Side-chain swaps in a minibinder against an Elysia marginata helicase

The target was an ATP-dependent DNA helicase from Elysia marginata, possibly a single domain of it.

Target sequence: MNRKKRTDSIKVGLINARSVCNKAALIFDYLTENDFDIFFVTETWVQNNDEPILAQVVPEDYDYLVQCRHGNSGGGIMVIFKDNFNMKKAVAIQYKSFELLEVTTTVSNQLVRFLTIYRPPPSKKNKLTFTMFKDEFQNFAMEKKSL

Starting binder sequence: MREEYAVRPTRDARGRPTAEITPLRSEDDDDDDLAAAPVPVPGPPGSPLTDILVQLVAGDAAAMAELVLRLFARR

A model of the two together, with the target as the first chain:
């Protein structure tokens, strides 16, 4: 195990992809050139039948976790991380107004929980108002508390 | 949009797990109506858990962050 490791600091990247499959080579290059430890991607636009393609986007010494948007195109959240992280998917959920992916891992002997929320822009056409987000997020928070 | 951060788990003045988050680089010519900056949330007393809120929203980013922190992360 000669892999170099920073146990007290990790490098984290964030990108809004607007289609992982269409930008696979760019994402692969960006990830490997910057040597991110953990890399979050929103608007993946990945559907359930695209998972084999995701394995081609992810470098060999990395793993990934994904929450696909069910039923409609657009959206989706994924995390790509070096395979020396023991990353666990704790929550993956989809509402009309937002998507959420919660993952946990250990960094410097501390449990760290990354809570990624993506809310599509509101418009009159899509009726994804702030009030809808507030109501849906309150329902999510109440369900988690009662569980 | 491209955002890069160094994340270092640490403890606050009360000894609760939290994180230091240092921006490393951001692309100025990216889609900039998204709020992508991670926000550390100190964990509950006695828990080793550190919460980091990663939020990507278009528009109303401040109202969204405040609501999420108030309802979900509670301090």
């Amino acid at each position: 195990m000669n892999r170099k490791k920073r146990t007290d600091s990790i490098k984290v990247g964030l990108i809004n992809a607007r289609s992982v499959c269409n930008k696979a080579a760019l994402i692969f290059d960006y990830l490997t050139e910057n040597d991110f430890d953990i890399f979050f991607v929103t608007e993946t636009w990945v559907q359930n039948n695209d998972e084999p393609i995701l394995a081609q986007v992810v470098p060999e010494d990395y793993d990934y976790l994904v929450q696909c948007r069910h039923g409609n195109s657009g959206g989706g959240i994924m995390v790509i991380f070096k395979d020396n992280f023991n990353m666990k998917k704790a929550v993956a959920i989809q509402y009309k107004s937002f998507e959420l992916l919660e993952v946990t891992t250990t960094v410097s002997n501390q449990l760290v929980r990354f809570l990624t929320i993506y809310r599509p822009p509101p418009s009159k056409k899509n009726k994804l108002t702030f009030t809808m987000f507030k109501d849906e997020f309150q329902n999510f928070a109440m369900e988690k508390k009662s569980l | 949009m491209r955002e890069e951060y160094a994340v270092r788990p640490t403890r606050d003045a009360r000894g609760r797990p939290t994180a230091e988050i240092t921006p490393l680089r951001s692309e100025d010519d990216d889609d900039d109506d998204l709020a992508a900056a991670p926000v550390p949330v100190p964990g509950p007393p006695g828990s080793p858990l550190t919460d980091i809120l990663v939020q990507l929203v278009a528009g109303d980013a401040a109202a969204m962050a405040e609501l999420v922190l108030r309802l979900f992360a509670r301090r």

All structures and effects on binding described here were computed, not measured.

The first step, Tyr5→Val/Val54→Gln, was predicted to be very harmful. In the parent, the starting binder, both residues lay in strands that paired with the target's backbone, Tyr5 resting against target Leu14 and Val54 against target Phe114 and Thr116. The variant could not be placed reliably. A smaller side chain at 5 or a polar one at 54 may have weakened this nonpolar contact.

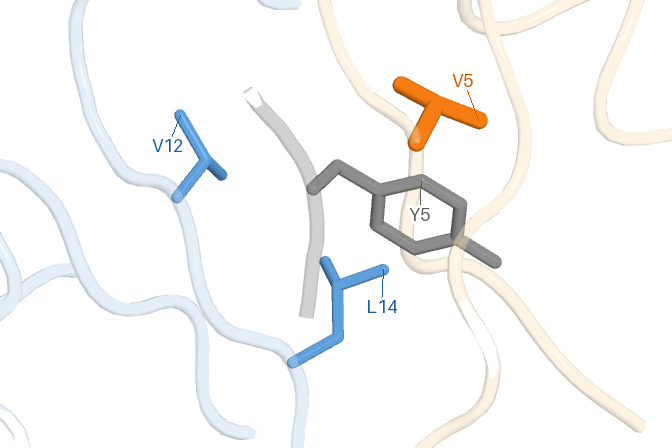
Tyr5→Val laid onto the parent's pose near target Val12 and Leu14, with the old side chain gray, the new one orange and target residues blue. Dashes in these pictures mark polar contacts in a single prediction; the discussion ignores those that don't recur across predictions.

Glu4→Gln, in step 2, was also predicted to be very harmful. Glu4, in the binder's first strand, had hydrogen-bonded to target Tyr30 and leaned on target Phe36, whereas the variant had no dependable binding mode. Glutamine has nearly the same shape as glutamate, so the lost negative charge was the likely cause.

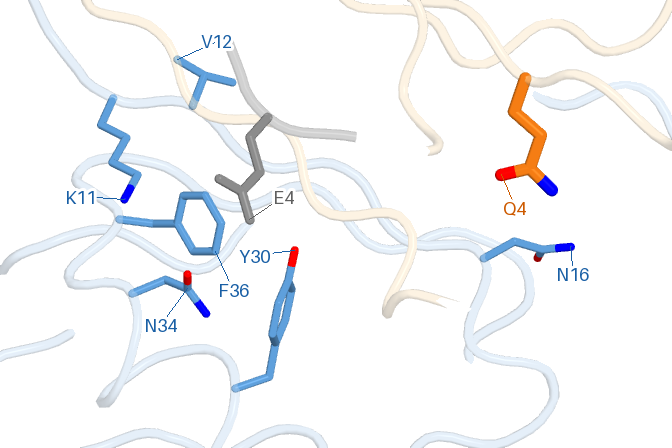
Glu4→Gln laid onto the parent's pose near target Lys11, Tyr30 and Phe36.

Step 3 combined Val7→Thr/Val57→Arg/Met64→Asp, and the predicted harm was large. Val7 had lain against target Val12, Val57 had grazed target Arg119, and Met64, in the binder's helix, had met target Arg119, Phe130 and Phe133. The new arrangement was uncertain. An aspartate would suit those aromatic rings poorly, but all three swaps added polarity and any could have contributed.

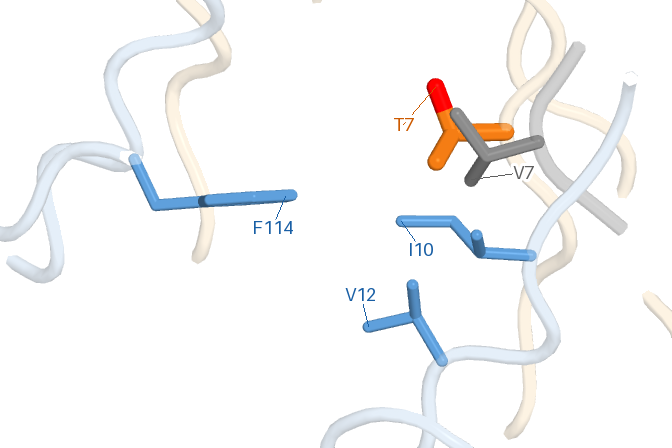
Val7→Thr with target Ile10, Val12 and Phe114.

In step 4, Arg8→Met/Leu34→Phe/Leu71→Phe was predicted to be harmful. Arg8 had touched target Asp8, the loop residue Leu34 had no lasting partner, and the helical Leu71 had fitted against target Phe137 and Gln138. No trustworthy complex emerged. Losing a positive charge beside an aspartate, or crowding the helix with a ring, may have been responsible.

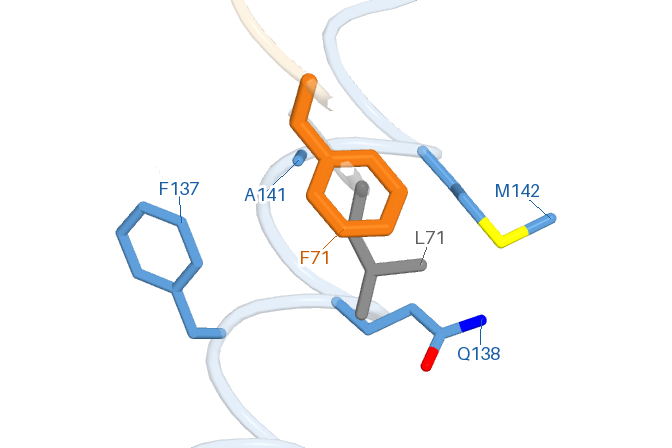
Leu71→Phe with target Phe137, Gln138 and Ala141.

Step 5, Arg8→Asp/Leu71→Ile, was predicted to be strongly harmful. Again the binder's placement was unresolved. The swaps put a negative charge where Arg8 had met target Asp8, and a β-branched residue, less suited to helices, where Leu71 had met target Phe137. Their effects could not be separated.

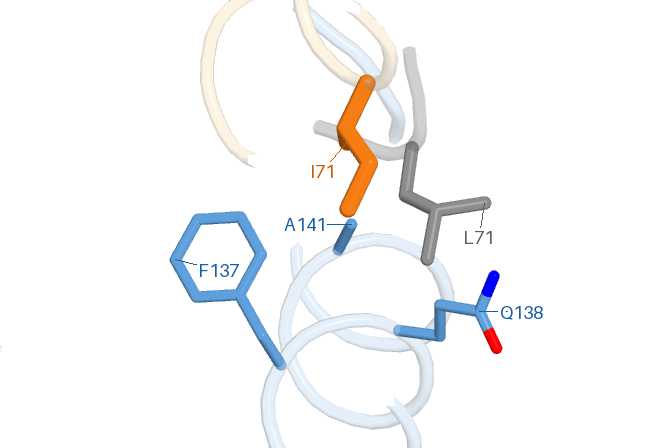
Leu71→Ile with target Phe137, Gln138 and Ala141.

Asp51→Gly, in step 6, was predicted to be helpful and gave a new parent. Asp51, in the binder's fourth strand, had formed a salt bridge with target Arg113, which glycine only brushed. Elsewhere, binder Leu53 reached target Ile117, Leu67 moved from target Phe130 to Phe137, and Leu71 reached target Ala141. The salt bridge was evidently dispensable, and a more flexible strand may have let these nonpolar groups settle.

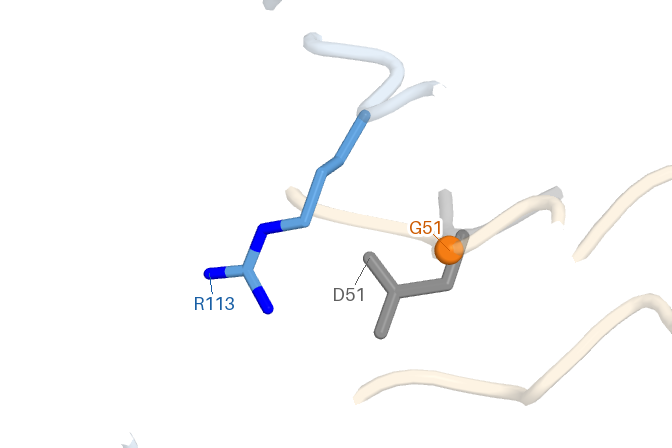
Asp51→Gly with target Arg113.

For Ala63→Pro, in step 7, the prediction was harmful. Both residues sat against target Phe130 from the start of the binder's helix, while a distant salt bridge between binder Asp31 and target Arg18 disappeared. The local contacts did not explain the result.

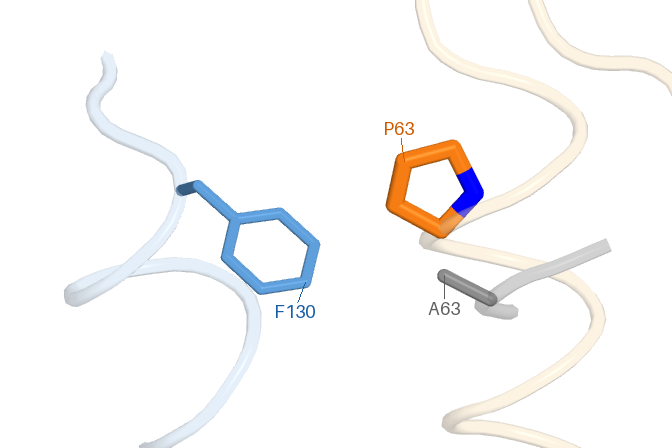
Ala63→Pro with target Phe130.

Step 8, Val7→Ala/Leu56→Gln, was likewise predicted to be harmful. Ala7 kept the backbone bond to target Ile10 but no longer reached target Val12. In this parent, Leu56 occupied a site formed by target Leu14, Asn16, Thr42 and Tyr118. Gln56 stayed by Leu14 and hydrogen-bonded to Thr42, but lost Asn16, Tyr118 and the backbone bond to target Arg119. The new polar bond apparently did not repay the packing lost across the two positions.

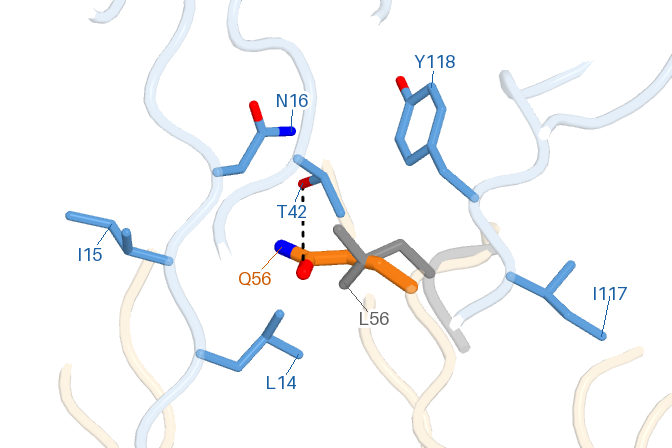
Leu56→Gln with target Leu14, Asn16, Thr42 and Tyr118.

Step 9 introduced Glu3→Ile/Pro38→Leu/Gly59→Asp, which was predicted to be helpful, and all three swaps were carried forward. Ile3 retained the backbone bond to target Leu14 and added side-chain contact with it. Position 38 had no consistent partner before or after, while Asp59 lightly touched target Arg119 and Pro121, where glycine had made no lasting contact. Covering a leucine and placing an acid near an arginine were both plausible gains, though neither was isolated. The fourth strand also sat differently, with binder Val57 now in the site Leu56 had held.

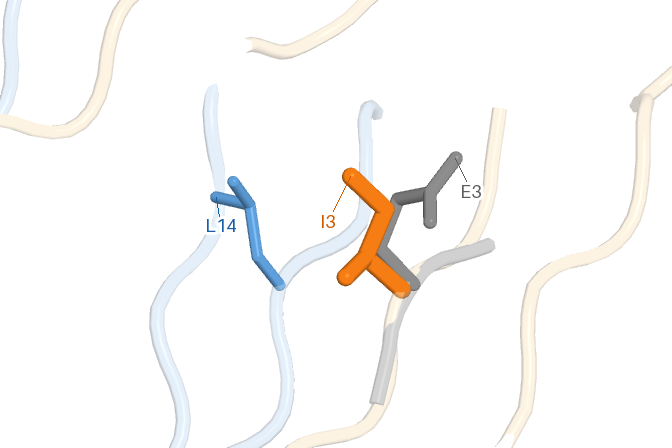
Glu3→Ile with target Leu14.

Ala58→Val was predicted to be harmful in step 10. This loop alanine had only skimmed target Arg119, whereas valine pressed against target Pro121. Meanwhile binder Met1 lost target Asn16, and binder Asp31 lost its hydrogen bond to target Arg18. The added bulk may have disturbed the fit elsewhere.

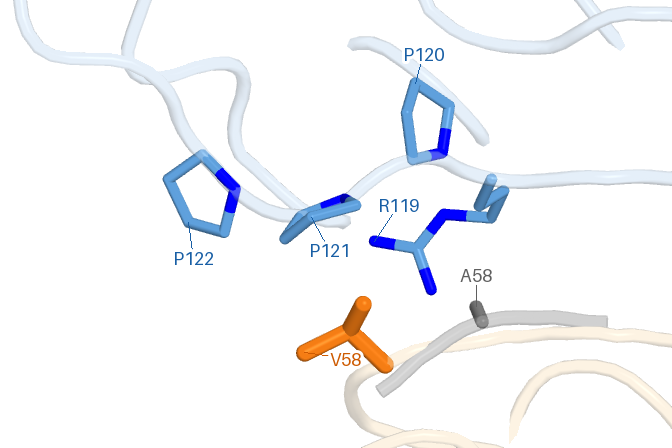
Ala58→Val with target Arg119 and Pro121.

In step 11, Glu4→Asp was predicted to be harmless, though without clear benefit, so the parent was kept. Aspartate preserved both the hydrogen bond to target Tyr30 and the contact with target Phe36. Together with step 2, this suggested that charge mattered more than length here.

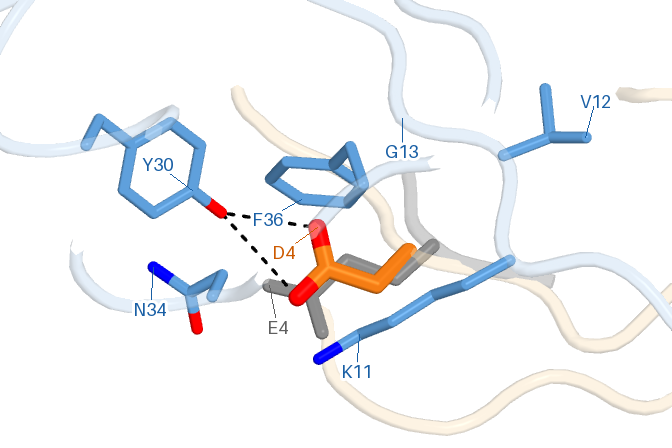
Glu4→Asp with target Lys11, Tyr30 and Phe36.

Step 12, Val57→Asn, was predicted to be harmful. Val57 had nestled among target Leu14, Thr42 and Tyr118, its backbone paired with target Ile117 and Arg119. Asparagine gave this up for hydrogen bonding to the backbone of Arg119. As in step 8, the site seemed to prefer a nonpolar occupant to an amide.

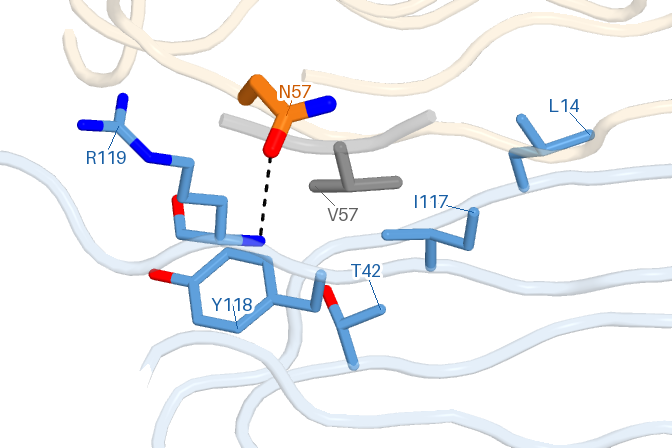
Val57→Asn with target Leu14, Thr42, Tyr118 and Arg119.

Ile3→Glu/Val7→Ala/Asp59→Gly, in step 13, was predicted to be very harmful. Positions 3 and 7 kept their backbone bonds but lost side-chain contact with target Leu14 and Ile10, respectively. Gly59 no longer touched target Arg119 or Pro121, and the binder shifted. Backbone pairing alone seemed insufficient to hold it in place, although no single swap could be blamed.

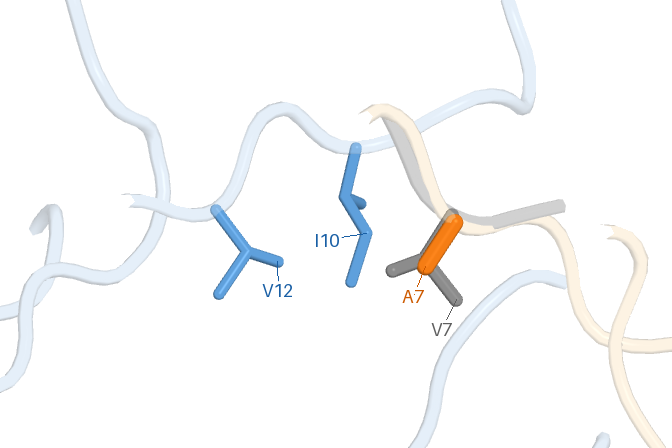
Val7→Ala with target Ile10 and Val12.

Step 14 made the swaps Glu4→Phe/Leu24→Arg/Asp60→Glu, with a harmful predicted effect. Phe4 lay against target Lys11 and Phe36 but could not hydrogen-bond to target Tyr30. Arg24 abandoned the contact that Leu24 had made with Lys11, while Glu60 kept the salt bridge to target Arg119 and also touched target Phe130. The binder moved, perhaps because removing an acid and adding a base near Lys11 was unfavorable.

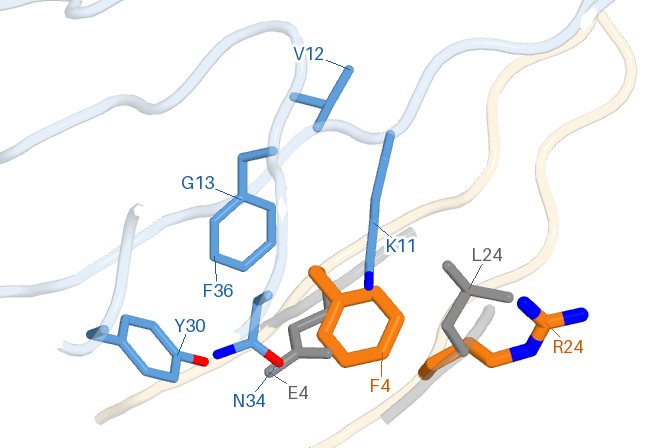
Glu4→Phe/Leu24→Arg with target Lys11, Tyr30 and Phe36.

In step 15, Leu53→Trp/Leu71→Ile/Phe72→Trp was predicted to be harmful as well. Trp53 kept leucine's backbone bonds and its contact with target Phe114, and added target Val112. Ile71 touched target Gln138 as well as Phe137, and Trp72 exchanged target Leu147 for Phe137 and Ala141. These contacts offered no clear explanation, but larger rings and wider contact did not guarantee improvement.

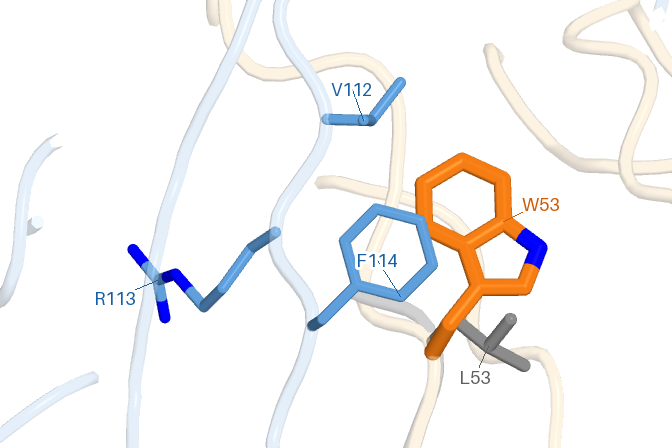
Leu53→Trp with target Val112, Arg113 and Phe114.

Leu56→Tyr, in step 16, was predicted to be severely harmful. In this parent Leu56 rested on target Ile117, which tyrosine scarcely reached. Neighboring binder Val57 also lost hold of target Leu14 and Thr42. The strand apparently found no good position for the large, hydroxyl-bearing ring.

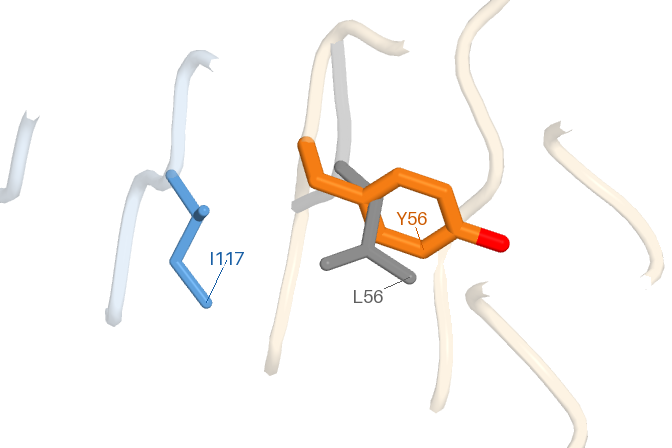
Leu56→Tyr with target Ile117.

Step 17, Leu56→Phe/Ala63→Pro, was predicted to be helpful and became the parent. Where leucine had rested on target Ile117, Phe56 filled the site lined by target Leu14, Phe40, Thr42, Thr116 and Tyr118, and its backbone paired with target Ile117 and Arg119. Pro63, like alanine, touched target Phe130. Proline alone had been unfavorable in an earlier parent, so the ring was the likelier source of the gain, though it was not tested alone. The contrast with tyrosine suggested that the site could not accommodate a hydroxyl.

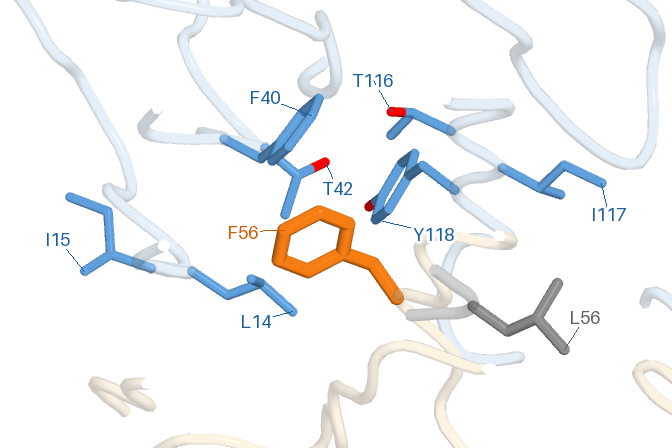
Leu56→Phe with target Leu14, Phe40, Thr42, Thr116 and Tyr118, the old binder laid onto the new pose.

For step 18, Arg8→Lys/Ile52→Arg/Leu53→Met, the predicted effect was harmful. Lys8 lost arginine's salt bridge with target Asp8. Ile52 had lain against target Val112 and Phe114, whereas Arg52 formed a salt bridge with target Glu102 but came close to the like charges of target Arg113 and Lys144. Met53 left target Ile117 and took over the Phe114 contact and the backbone bonds of position 52. Repulsion and a slipped strand may have outweighed the new ion pair.

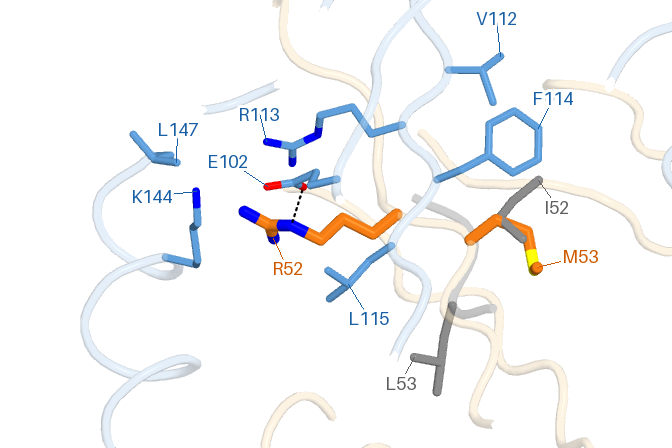
Ile52→Arg/Leu53→Met with target Glu102, Val112, Arg113, Phe114 and Lys144.

The best design was therefore that of step 17, carrying Glu3→Ile/Pro38→Leu/Asp51→Gly/Leu56→Phe/Gly59→Asp/Ala63→Pro. It was predicted to bind far better than the starting binder, and its interface was modelled with confidence.

Final binder sequence: MRIEYAVRPTRDARGRPTAEITPLRSEDDDDDDLAAALVPVPGPPGSPLTGILVQFVADDAAPMAELVLRLFARR

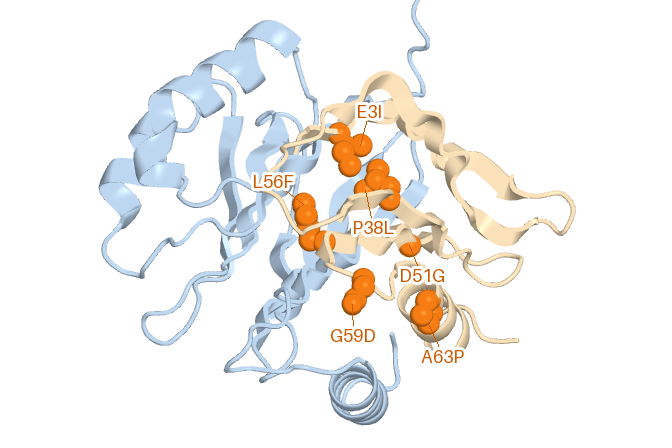
The final complex, with the target pale blue, the binder pale orange and side chains that differ from the start as orange spheres.

Overall, the predictions favored a binder that paired with two target strands, Ile10 to Leu14 and Leu111 to Arg119, and covered them with nonpolar side chains. On the binder these were Ile3, Tyr5 and Val7 along the first strand and Ile52, Val54 and Phe56 along the fourth, with phenylalanine the favored occupant of the site between target Leu14 and Tyr118. Binder Met64, Leu67, Leu71 and Phe72 supplied a hydrophobic helix face for the surface around target Phe133 and Phe137. Among charged residues, the best support was for an acid at binder position 4, beside target Tyr30. The favored design also kept Arg8 by target Asp8 and acids at 59 and 60 by target Arg119, and it did better with glycine at 51 than with a salt bridge.

The predictions disfavored a neutral residue at binder position 4, an amide in the site by target Tyr118, tyrosine at 56 and added bulk at 58. With less certainty, because the swaps came in groups, they also argued against shrinking Val7, charging the helix face and placing arginine near target Lys11 or Arg113.